# Side-chain changes in an antibody Fv against a Brevundimonas ArsR family regulator

The site on this target, an ArsR family DNA-binding transcriptional regulator from Brevundimonas, poses a mixed chemical problem. Its strands and loops present arginines and a lysine beside exposed tyrosines, while a helix offers methionine and histidine. A binder has to accommodate charge, nonpolar surface and open backbone within one footprint.

Target sequence: MDMAVVMMGFSALSTLSRVEILRLLAKEAPPEGMKSGDIAKKLGVAQNTLSTQLMMLSHARLVQYQRDGRSILYRVDQENLQALSDFLLKECGGEATSKPTRKAA

Starting Fv: VH: DVQLVESGGGLVQPGGSLRLSCTVSGISVSSNSFTWVRQAPGKGLEYIGYINKKDKTDYADSVKGRFTISKDTSKNTVYLQMNSLRAEDTAVYYCARFDGHIPGLDLWGQGTLVTVSS VL: DIQMTQSPSTLSASVGDRVTITCQSSQNLYGENHVSWYQQKPGKAPKLLIYWAIFLQSGVPSRFSGSGSGTEFTLTISSLQPDDFATYYCAGDYEDSPLTFGQGTKLEIK

Computed backbone of the complex, before any changes:
């Protein structure tokens, strides 16, 4: 995983509002994603404020979007989020559970 | 490397039909969205339509009902079927990839020329 | 649908100059800031330079920058190089509007 991408990912996650967006998308979004206006309504924030946060999350590769007709739908980038989590545990955490079979007996 | 290569352009009479191909290598058409953009000689860029990862399509009003976008995952190819062609459809046609993290068309083919003339 | 209007249509400049190109949307776009900038050389496909109005695409020289929000967006080249003489397009990709390109700005050597 490219270190620049890793650093952008962790930097994006250091902001409460962006974590709340990710949690909302993970818990409530349909598989195809959710419109920015609907995200703003559920979080109780102005749409222009939300748009800036979605831009930052997308740039950090934590969300992605696609068109569906005339709609733009956002969803969590599960693959990149998983890769970021794996990097943290394996490269930075000294993965204590990397050999569970040695201890589970 | 990722490449998009358009083919199938040529000379066609008004009212005729032509199918353009965008052959993709290095990425899967099933995992990406693609957009067709055309450019008339000496003119700017014009959006034509797209196909997303779930095969949903949409089209510019100027081509709706005449053009159809499809893909064949076994050939890793995106198609533009053009029917009822008009002189104003004369253009270089580009296919381009949409990366869901970058709101823009980050990969483009070289284009293929379609000339609609009697 | 959203219209994107570029100015100027043609710009003449010398190597080393700072140049700016503007793109105005027909409606306020601060809810969906999907503005991108493209460079196109004769006989070649367009190349993405800037996305989300302000972010530089990988491999694009740092002399390119984007700014703006709402209805006005700007592409700036801080010190023009010979390779930068080309036509530039903005594009908006917004909810309830198709992808829309500006009409283009031709940057010519003086």
């Amino acid at each position: 995983m490219d270190m620049a991408v890793v650093m952008m990912g962790f930097s994006a996650l250091s902001t409460l509002s962006r974590v709340e967006i990710l949690r909302l998308l993970a818990k409530e979004a349909p598989p195809e994603g959710m419109k920015s206006g609907d995200i703003a309504k559920k979080l109780g924030v102005a749409q222009n404020t939300l748009s800036t946060q979605l831009m930052m999350l997308s740039h950090a590769r934590l969300v992605q979007y696609q068109r569906d007709g005339r709609s733009i739908l956002y969803r969590v980038d599960q693959e990149n989020l998983q890769a970021l989590s794996d990097f943290l545990l394996k490269e930075c955490g000294g993965e204590a559970t990397s050999k569970p079979t040695r201890k589970a007996a | 490397d990722v490449q998009l290569v358009e083919s199938g352009g040529g000379l066609v009479q008004p009212g005729g039909s032509l199918r353009l191909s965008c052959t993709v290598s290095g990425i899967s058409v099933s995992s990406n969205s693609f957009t067709w953009v055309r450019q008339a000689p000496g003119k700017g860029l014009e959006y034509i339509g797209y196909i997303n990862k779930k095969d949903k399509t949409d089209y510019a009003d100027s081509v709706k009902g005449r053009f159809t976008i499809s893909k064949d995952t076994s050939k890793n190819t995106v198609y533009l079927q053009m029917n009822s062609l008009r002189a104003e459809d004369t253009a270089v046609y580009y296919c381009a990839r949409f990366d869901g993290h970058i709101p823009g068309l980050d990969l483009w083919g070289q284009g293929t020329l379609v000339t609609v003339s009697s | 649908d959203i219209q994107m209007t570029q100015s100027p249509s043609t710009l003449s400049a010398s190597v080393g100059d700072r140049v700016t190109i503007t793109c105005q949307s027909s409606q306020n776009l601060y809810g969906e800031n999907h503005v991108s900038w493209y460079q196109q050389k004769p006989g070649k496909a367009p190349k993405l330079l800037i996305y989300w109005a302000i972010f530089l695409q990988s491999g694009v020289p740092s002399r390119f920058s984007g700014s703006g929000s709402g209805t006005e967006f700007t592409l700036t080249i801080s010190s023009l190089q010979p390779d930068d003489f080309a036509t530039y397009y903005c594009a908006g990709d917004y909810e309830d509007s198709p992808l829309t390109f500006g009409q283009g700005t031709k940057l010519e050597i003086k």

All structures and binding outcomes here are model predictions, and experiments could differ. H: and L: mark the binder's heavy and light chains, and unprefixed residues belong to the target. Numbering is sequential along each chain and follows no antibody scheme. Each design is built on and compared with the current lead, initially the starting Fv.

## L:S97D

The predicted call on L:S97D is much worse binding. In CDR-L3, L:S97 hydrogen bonds to R67 through its backbone. The aspartate design yields no reliable pose, so its contacts cannot be read. One possibility is that a further charge beside L:E95 and L:D96 disturbs the loop.

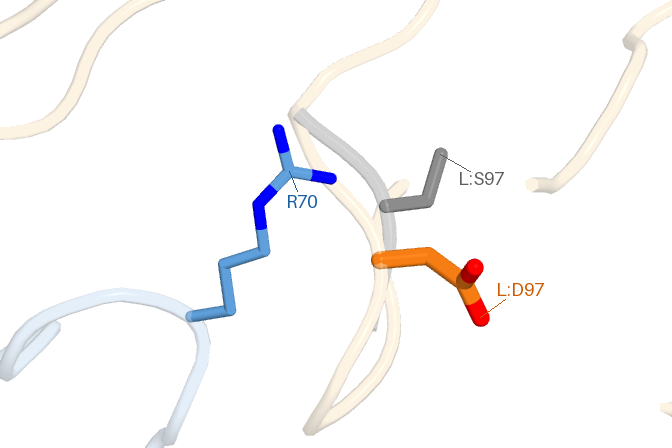
L:S97D near R70, with the old side chain in gray, the new one in orange and target residues in blue. Only one of the repeated predictions is pictured each time, with dashes for its possible hydrogen bonds; the text goes by what most predictions agree on, which may be fewer bonds.

## H:D58G/L:E32Y

The modelled verdict on H:D58G/L:E32Y is an impaired binder. Glycine removes the marginal contact of H:D58 (CDR-H2) with G69, while tyrosine keeps the hydrogen bond of L:E32 (CDR-L1) to S36. Nearby, L:E95 gains packing against K35 but loses its bond to the I72 backbone. Either change could be responsible.

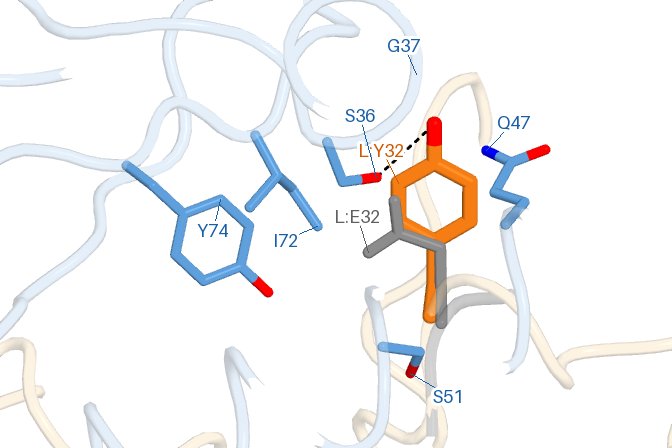
L:E32Y with S36, G37, Q47, S51, I72 and Y74.

## L:S97R

With L:S97R, predicted affinity falls relative to the current lead. The backbone bond to R67 survives, but R70 loses its salt bridge with framework residue L:D1 and a hydrogen bond from the L:D96 backbone. Since both charges fare poorly here, the position probably suits a small, neutral side chain.

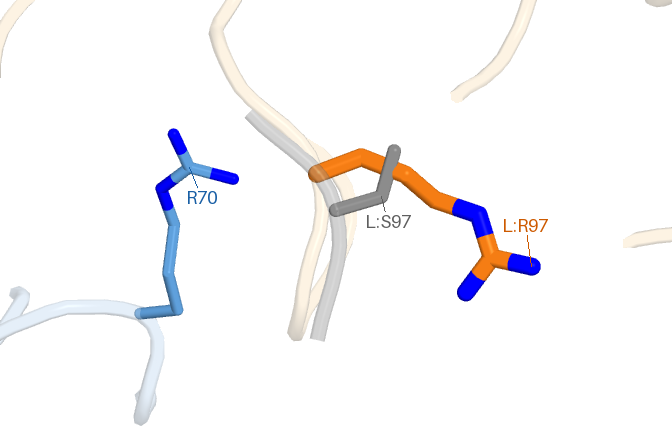
L:S97R beside R70.

## L:H34Y

L:H34Y is predicted to reduce binding. The CDR-L1 histidine rests against Y65 and I72 and hydrogen bonds to Y74. Tyrosine keeps the bond but not the packing, and L:E95 releases the I72 backbone, although H:N52 gains contact with Q66. The larger rigid ring may fit this space poorly.

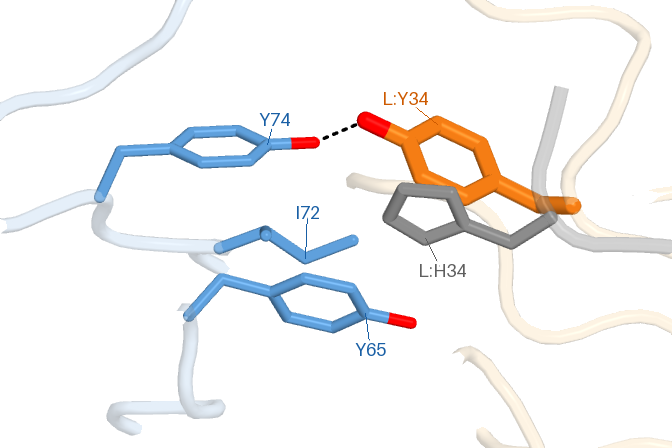
L:H34Y among Y65, I72 and Y74.

## L:Y30D

For L:Y30D, we expect weaker binding than the current lead's. The CDR-L1 tyrosine only grazes N48 and S51, and aspartate is similarly peripheral, near Q47 and N48. These faint contacts do not explain the decline.

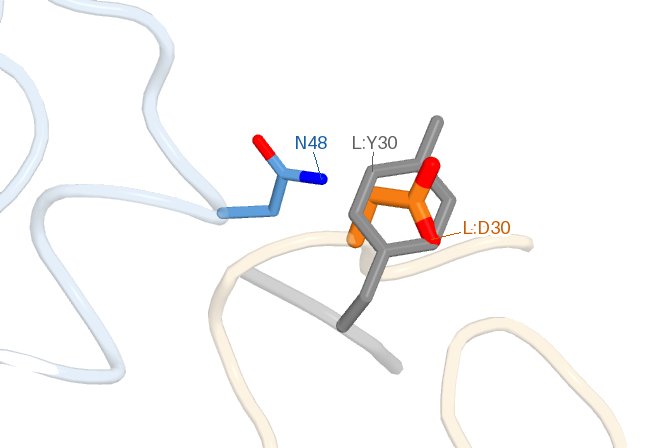
L:Y30D near N48.

## L:Y51I

L:Y51I is likely to leave binding about the same. This framework tyrosine lies against H59 and hydrogen bonds to it, whereas isoleucine hardly reaches it. The backbone bond from H:H101 to S58 also disappears. These interactions appear dispensable, but the current lead is retained.

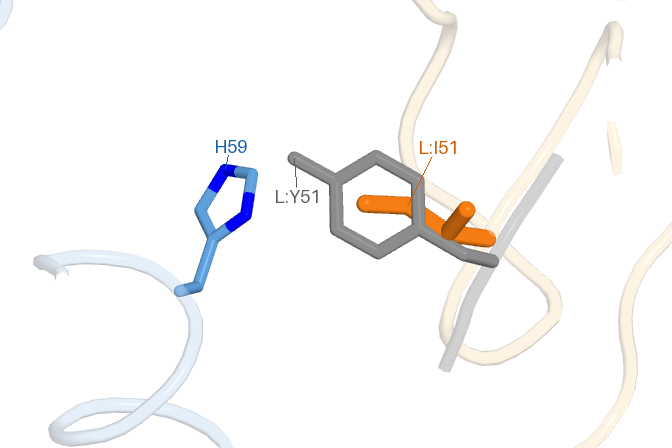
L:Y51I next to H59.

## H:K56H

The computed call on H:K56H is no real difference. In CDR-H2, the lysine's salt bridge with D68 gives way to a histidine hydrogen bond and packing on the same residue, and L:E95 gains packing against K35. A polar partner may be enough for D68. Lysine stays in the current lead.

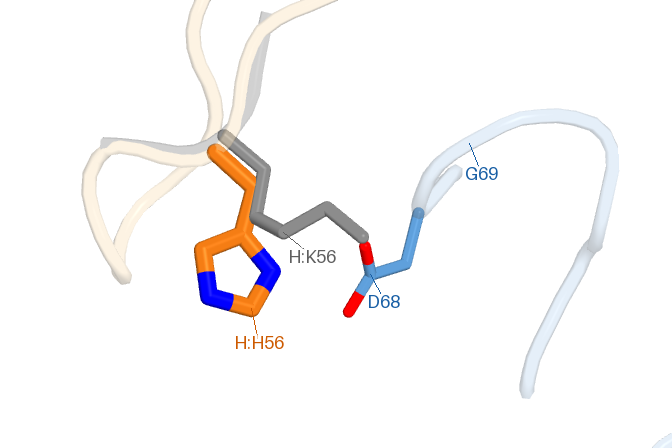
H:K56H with D68 and G69.

## L:E95K

The predicted verdict on L:E95K is a severely impaired binder. The CDR-L3 glutamate forms a salt bridge with K35, sits against S71 and hydrogen bonds to the I72 backbone. No dependable pose emerges with lysine. Charge reversal plausibly turns attraction to K35 into repulsion.

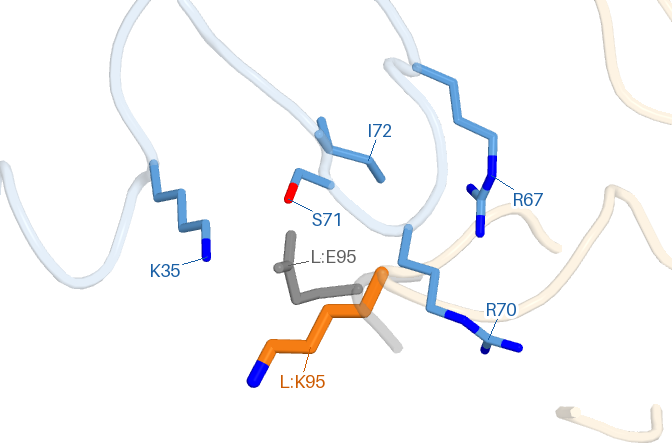
L:E95K with K35, R67, R70, S71 and I72.

## L:L29I

L:L29I raises predicted affinity and becomes the current lead. Neither isomer at this CDR-L1 position makes steady contact with the target, and R61 actually loses its salt bridge with H:D99 and its hydrogen bond with H:H101. The contacts do not account for the gain, though branching closer to the backbone might help shape the loop.

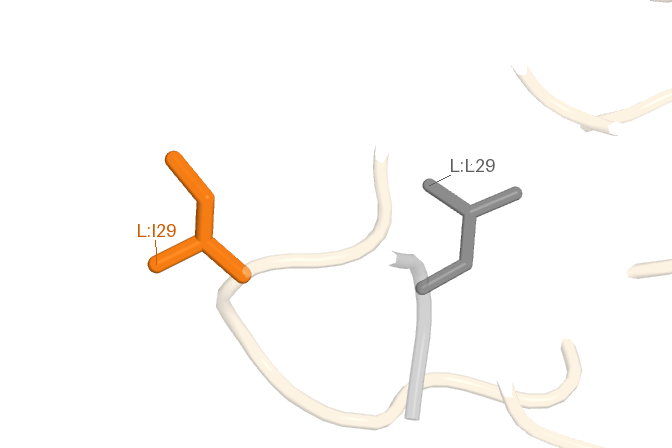
L:L29I, with the old binder laid onto the new pose and no target residue close enough to draw.

## L:H34R/L:Y94F

L:H34R/L:Y94F is predicted to enhance binding, and both changes are carried forward. In the preceding lead, L:H34 contacts Y65 and hydrogen bonds to Y74. Arginine bonds to both tyrosines and lies along Y65 and I72, perhaps because a long, flexible donor fits where tyrosine's ring does not.

In CDR-L3, phenylalanine preserves the backbone bond from L:Y94 to R67, which needs no hydroxyl. The R61 interactions of H:D99 and H:H101 return, while H:P103 loses its packing on Y65. Neither change is tested alone, so the credit cannot be divided.

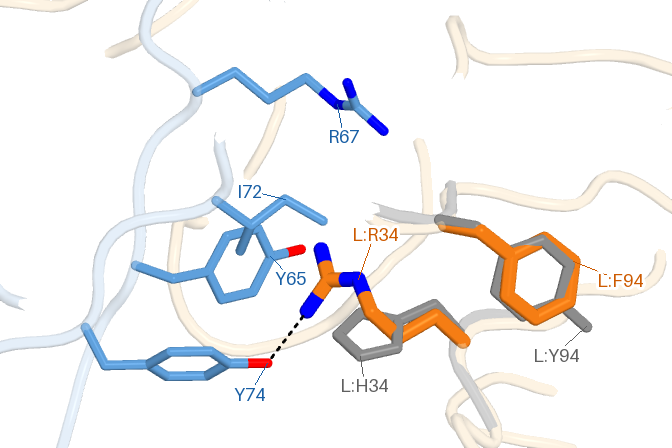
L:H34R/L:Y94F with Y65, R67, I72 and Y74.

## L:W52M/L:F55N

For L:W52M/L:F55N, we expect far weaker binding than the current lead's. These CDR-L2 aromatics cover the target helix, L:W52 at M55 and S58, and L:F55 at M55 and H59. Methionine still meets M55 and reaches H59, but asparagine only brushes H59.

The L:E95 salt bridge with K35 and the L:Y30 backbone bond to S51 are also lost, although H:H101 regains its bond to S58. Reduced nonpolar coverage is a plausible cause, with each change's share unresolved.

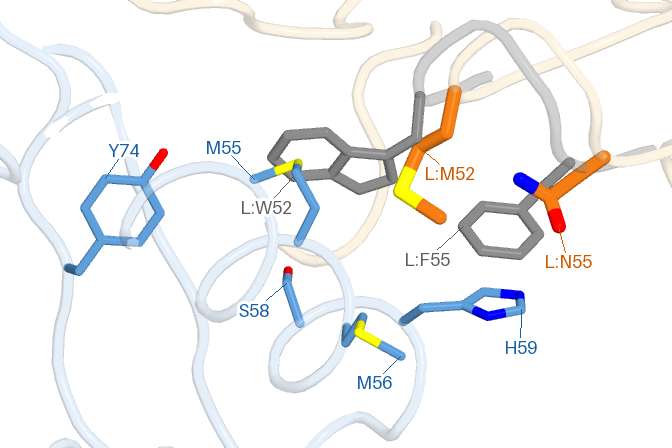
L:W52M/L:F55N with M55, M56, S58, H59 and Y74.

## L:D93E

L:D93E is likely a setback for binding. The CDR-L3 aspartate forms a salt bridge with R67. Glutamate merely lies against that arginine and hydrogen bonds to Y65, while H:H101 recovers its backbone bond to S58. The charge is unchanged, so the extra methylene probably misplaces the carboxylate.

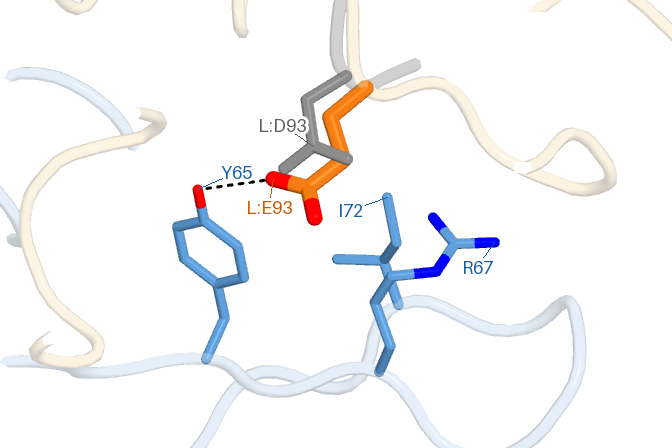
L:D93E with Y65, R67 and I72.

## H:N52T/L:E95R

The predicted call on H:N52T/L:E95R is worse binding. In CDR-H2, threonine loses the asparagine's hydrogen bond to the R67 backbone. Arginine at L:95 bonds to Q47 and rests on I72, giving up the K35 salt bridge, S71 packing and I72 backbone bond. This agrees with L:E95K in suggesting a preference for an acid, although H:N52T may contribute.

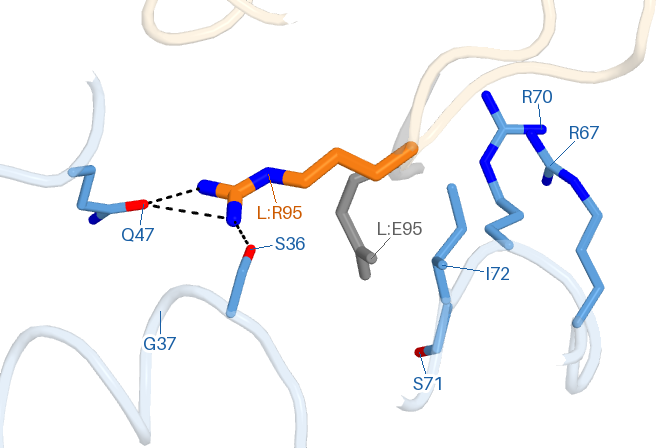
L:E95R with S36, G37, Q47, R67, R70, S71 and I72.

## H:P103G

The modelled verdict on H:P103G is an improved binder, which becomes the current lead. Proline and glycine alike make only glancing contact with Y65 from CDR-H3. New packing appears elsewhere, with H:H101 on D77, L:W52 on Y74 and L:I54 on M55, while L:Y30 loses its backbone bond to S51. Removing the proline ring may let the neighboring loops settle against the target.

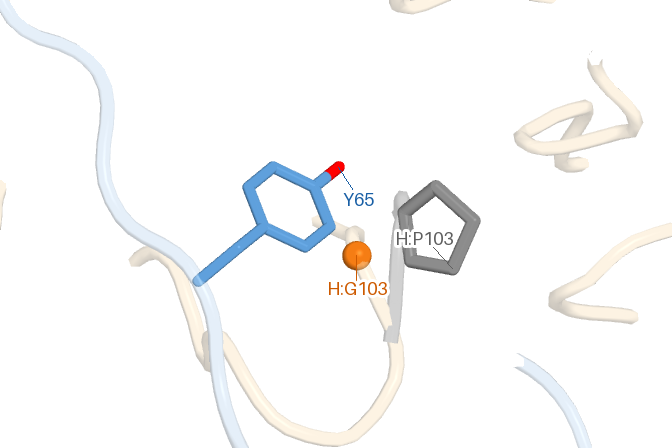
H:P103G near Y65.

## L:D93T

With L:D93T, predicted affinity drops sharply relative to the current lead. Aspartate here forms the R67 salt bridge and also touches and hydrogen bonds to Y65. Threonine offers only packing against R67 and I72. Taken with L:D93E, this suggests that the position needs both negative charge and short reach.

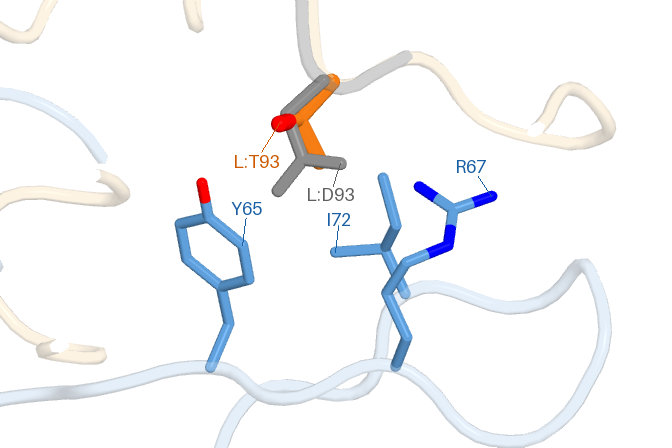
L:D93T with Y65, R67 and I72.

## The resulting Fv

The best design overall carries H:P103G/L:L29I/L:H34R/L:Y94F. It is predicted to bind far better than the starting Fv, and its interface is modelled with confidence.

Final Fv: VH: DVQLVESGGGLVQPGGSLRLSCTVSGISVSSNSFTWVRQAPGKGLEYIGYINKKDKTDYADSVKGRFTISKDTSKNTVYLQMNSLRAEDTAVYYCARFDGHIGGLDLWGQGTLVTVSS VL: DIQMTQSPSTLSASVGDRVTITCQSSQNIYGENRVSWYQQKPGKAPKLLIYWAIFLQSGVPSRFSGSGSGTEFTLTISSLQPDDFATYYCAGDFEDSPLTFGQGTKLEIK

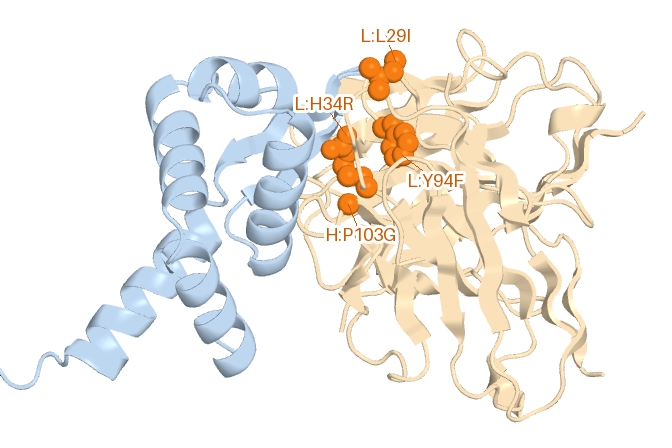
The whole final complex, with the target in pale blue, the binder in pale orange and side chains that differ from the start as orange spheres.

## What the target asks of a binder

The predictions favor precisely placed acids in CDR-L3, with aspartate at L:93 for R67 and glutamate at L:95 for K35, and a small, neutral residue at L:97. They favor keeping the aromatic pair L:W52 and L:F55 over the helix around M55. Arginine at L:34, tested together with L:F94, suits the surface formed by Y65, I72 and Y74. Glycine at H:103 and isoleucine at L:29 appear to help indirectly.

The modelled interface also rests on backbone bonds from H:G100 to Y65 and L:D96 to R70, and on H:D99 and H:H101 at R61, though none of these positions is varied. L:51 and H:56 each tolerate the substitution tried.

The predictions argue against a base at L:95, either charge at L:97, a longer or neutral residue at L:93, tyrosine at L:34, aspartate at L:30, and removing both CDR-L2 aromatics together. Although the site is rich in basic residues, added negative charge is no general route to stronger predicted binding.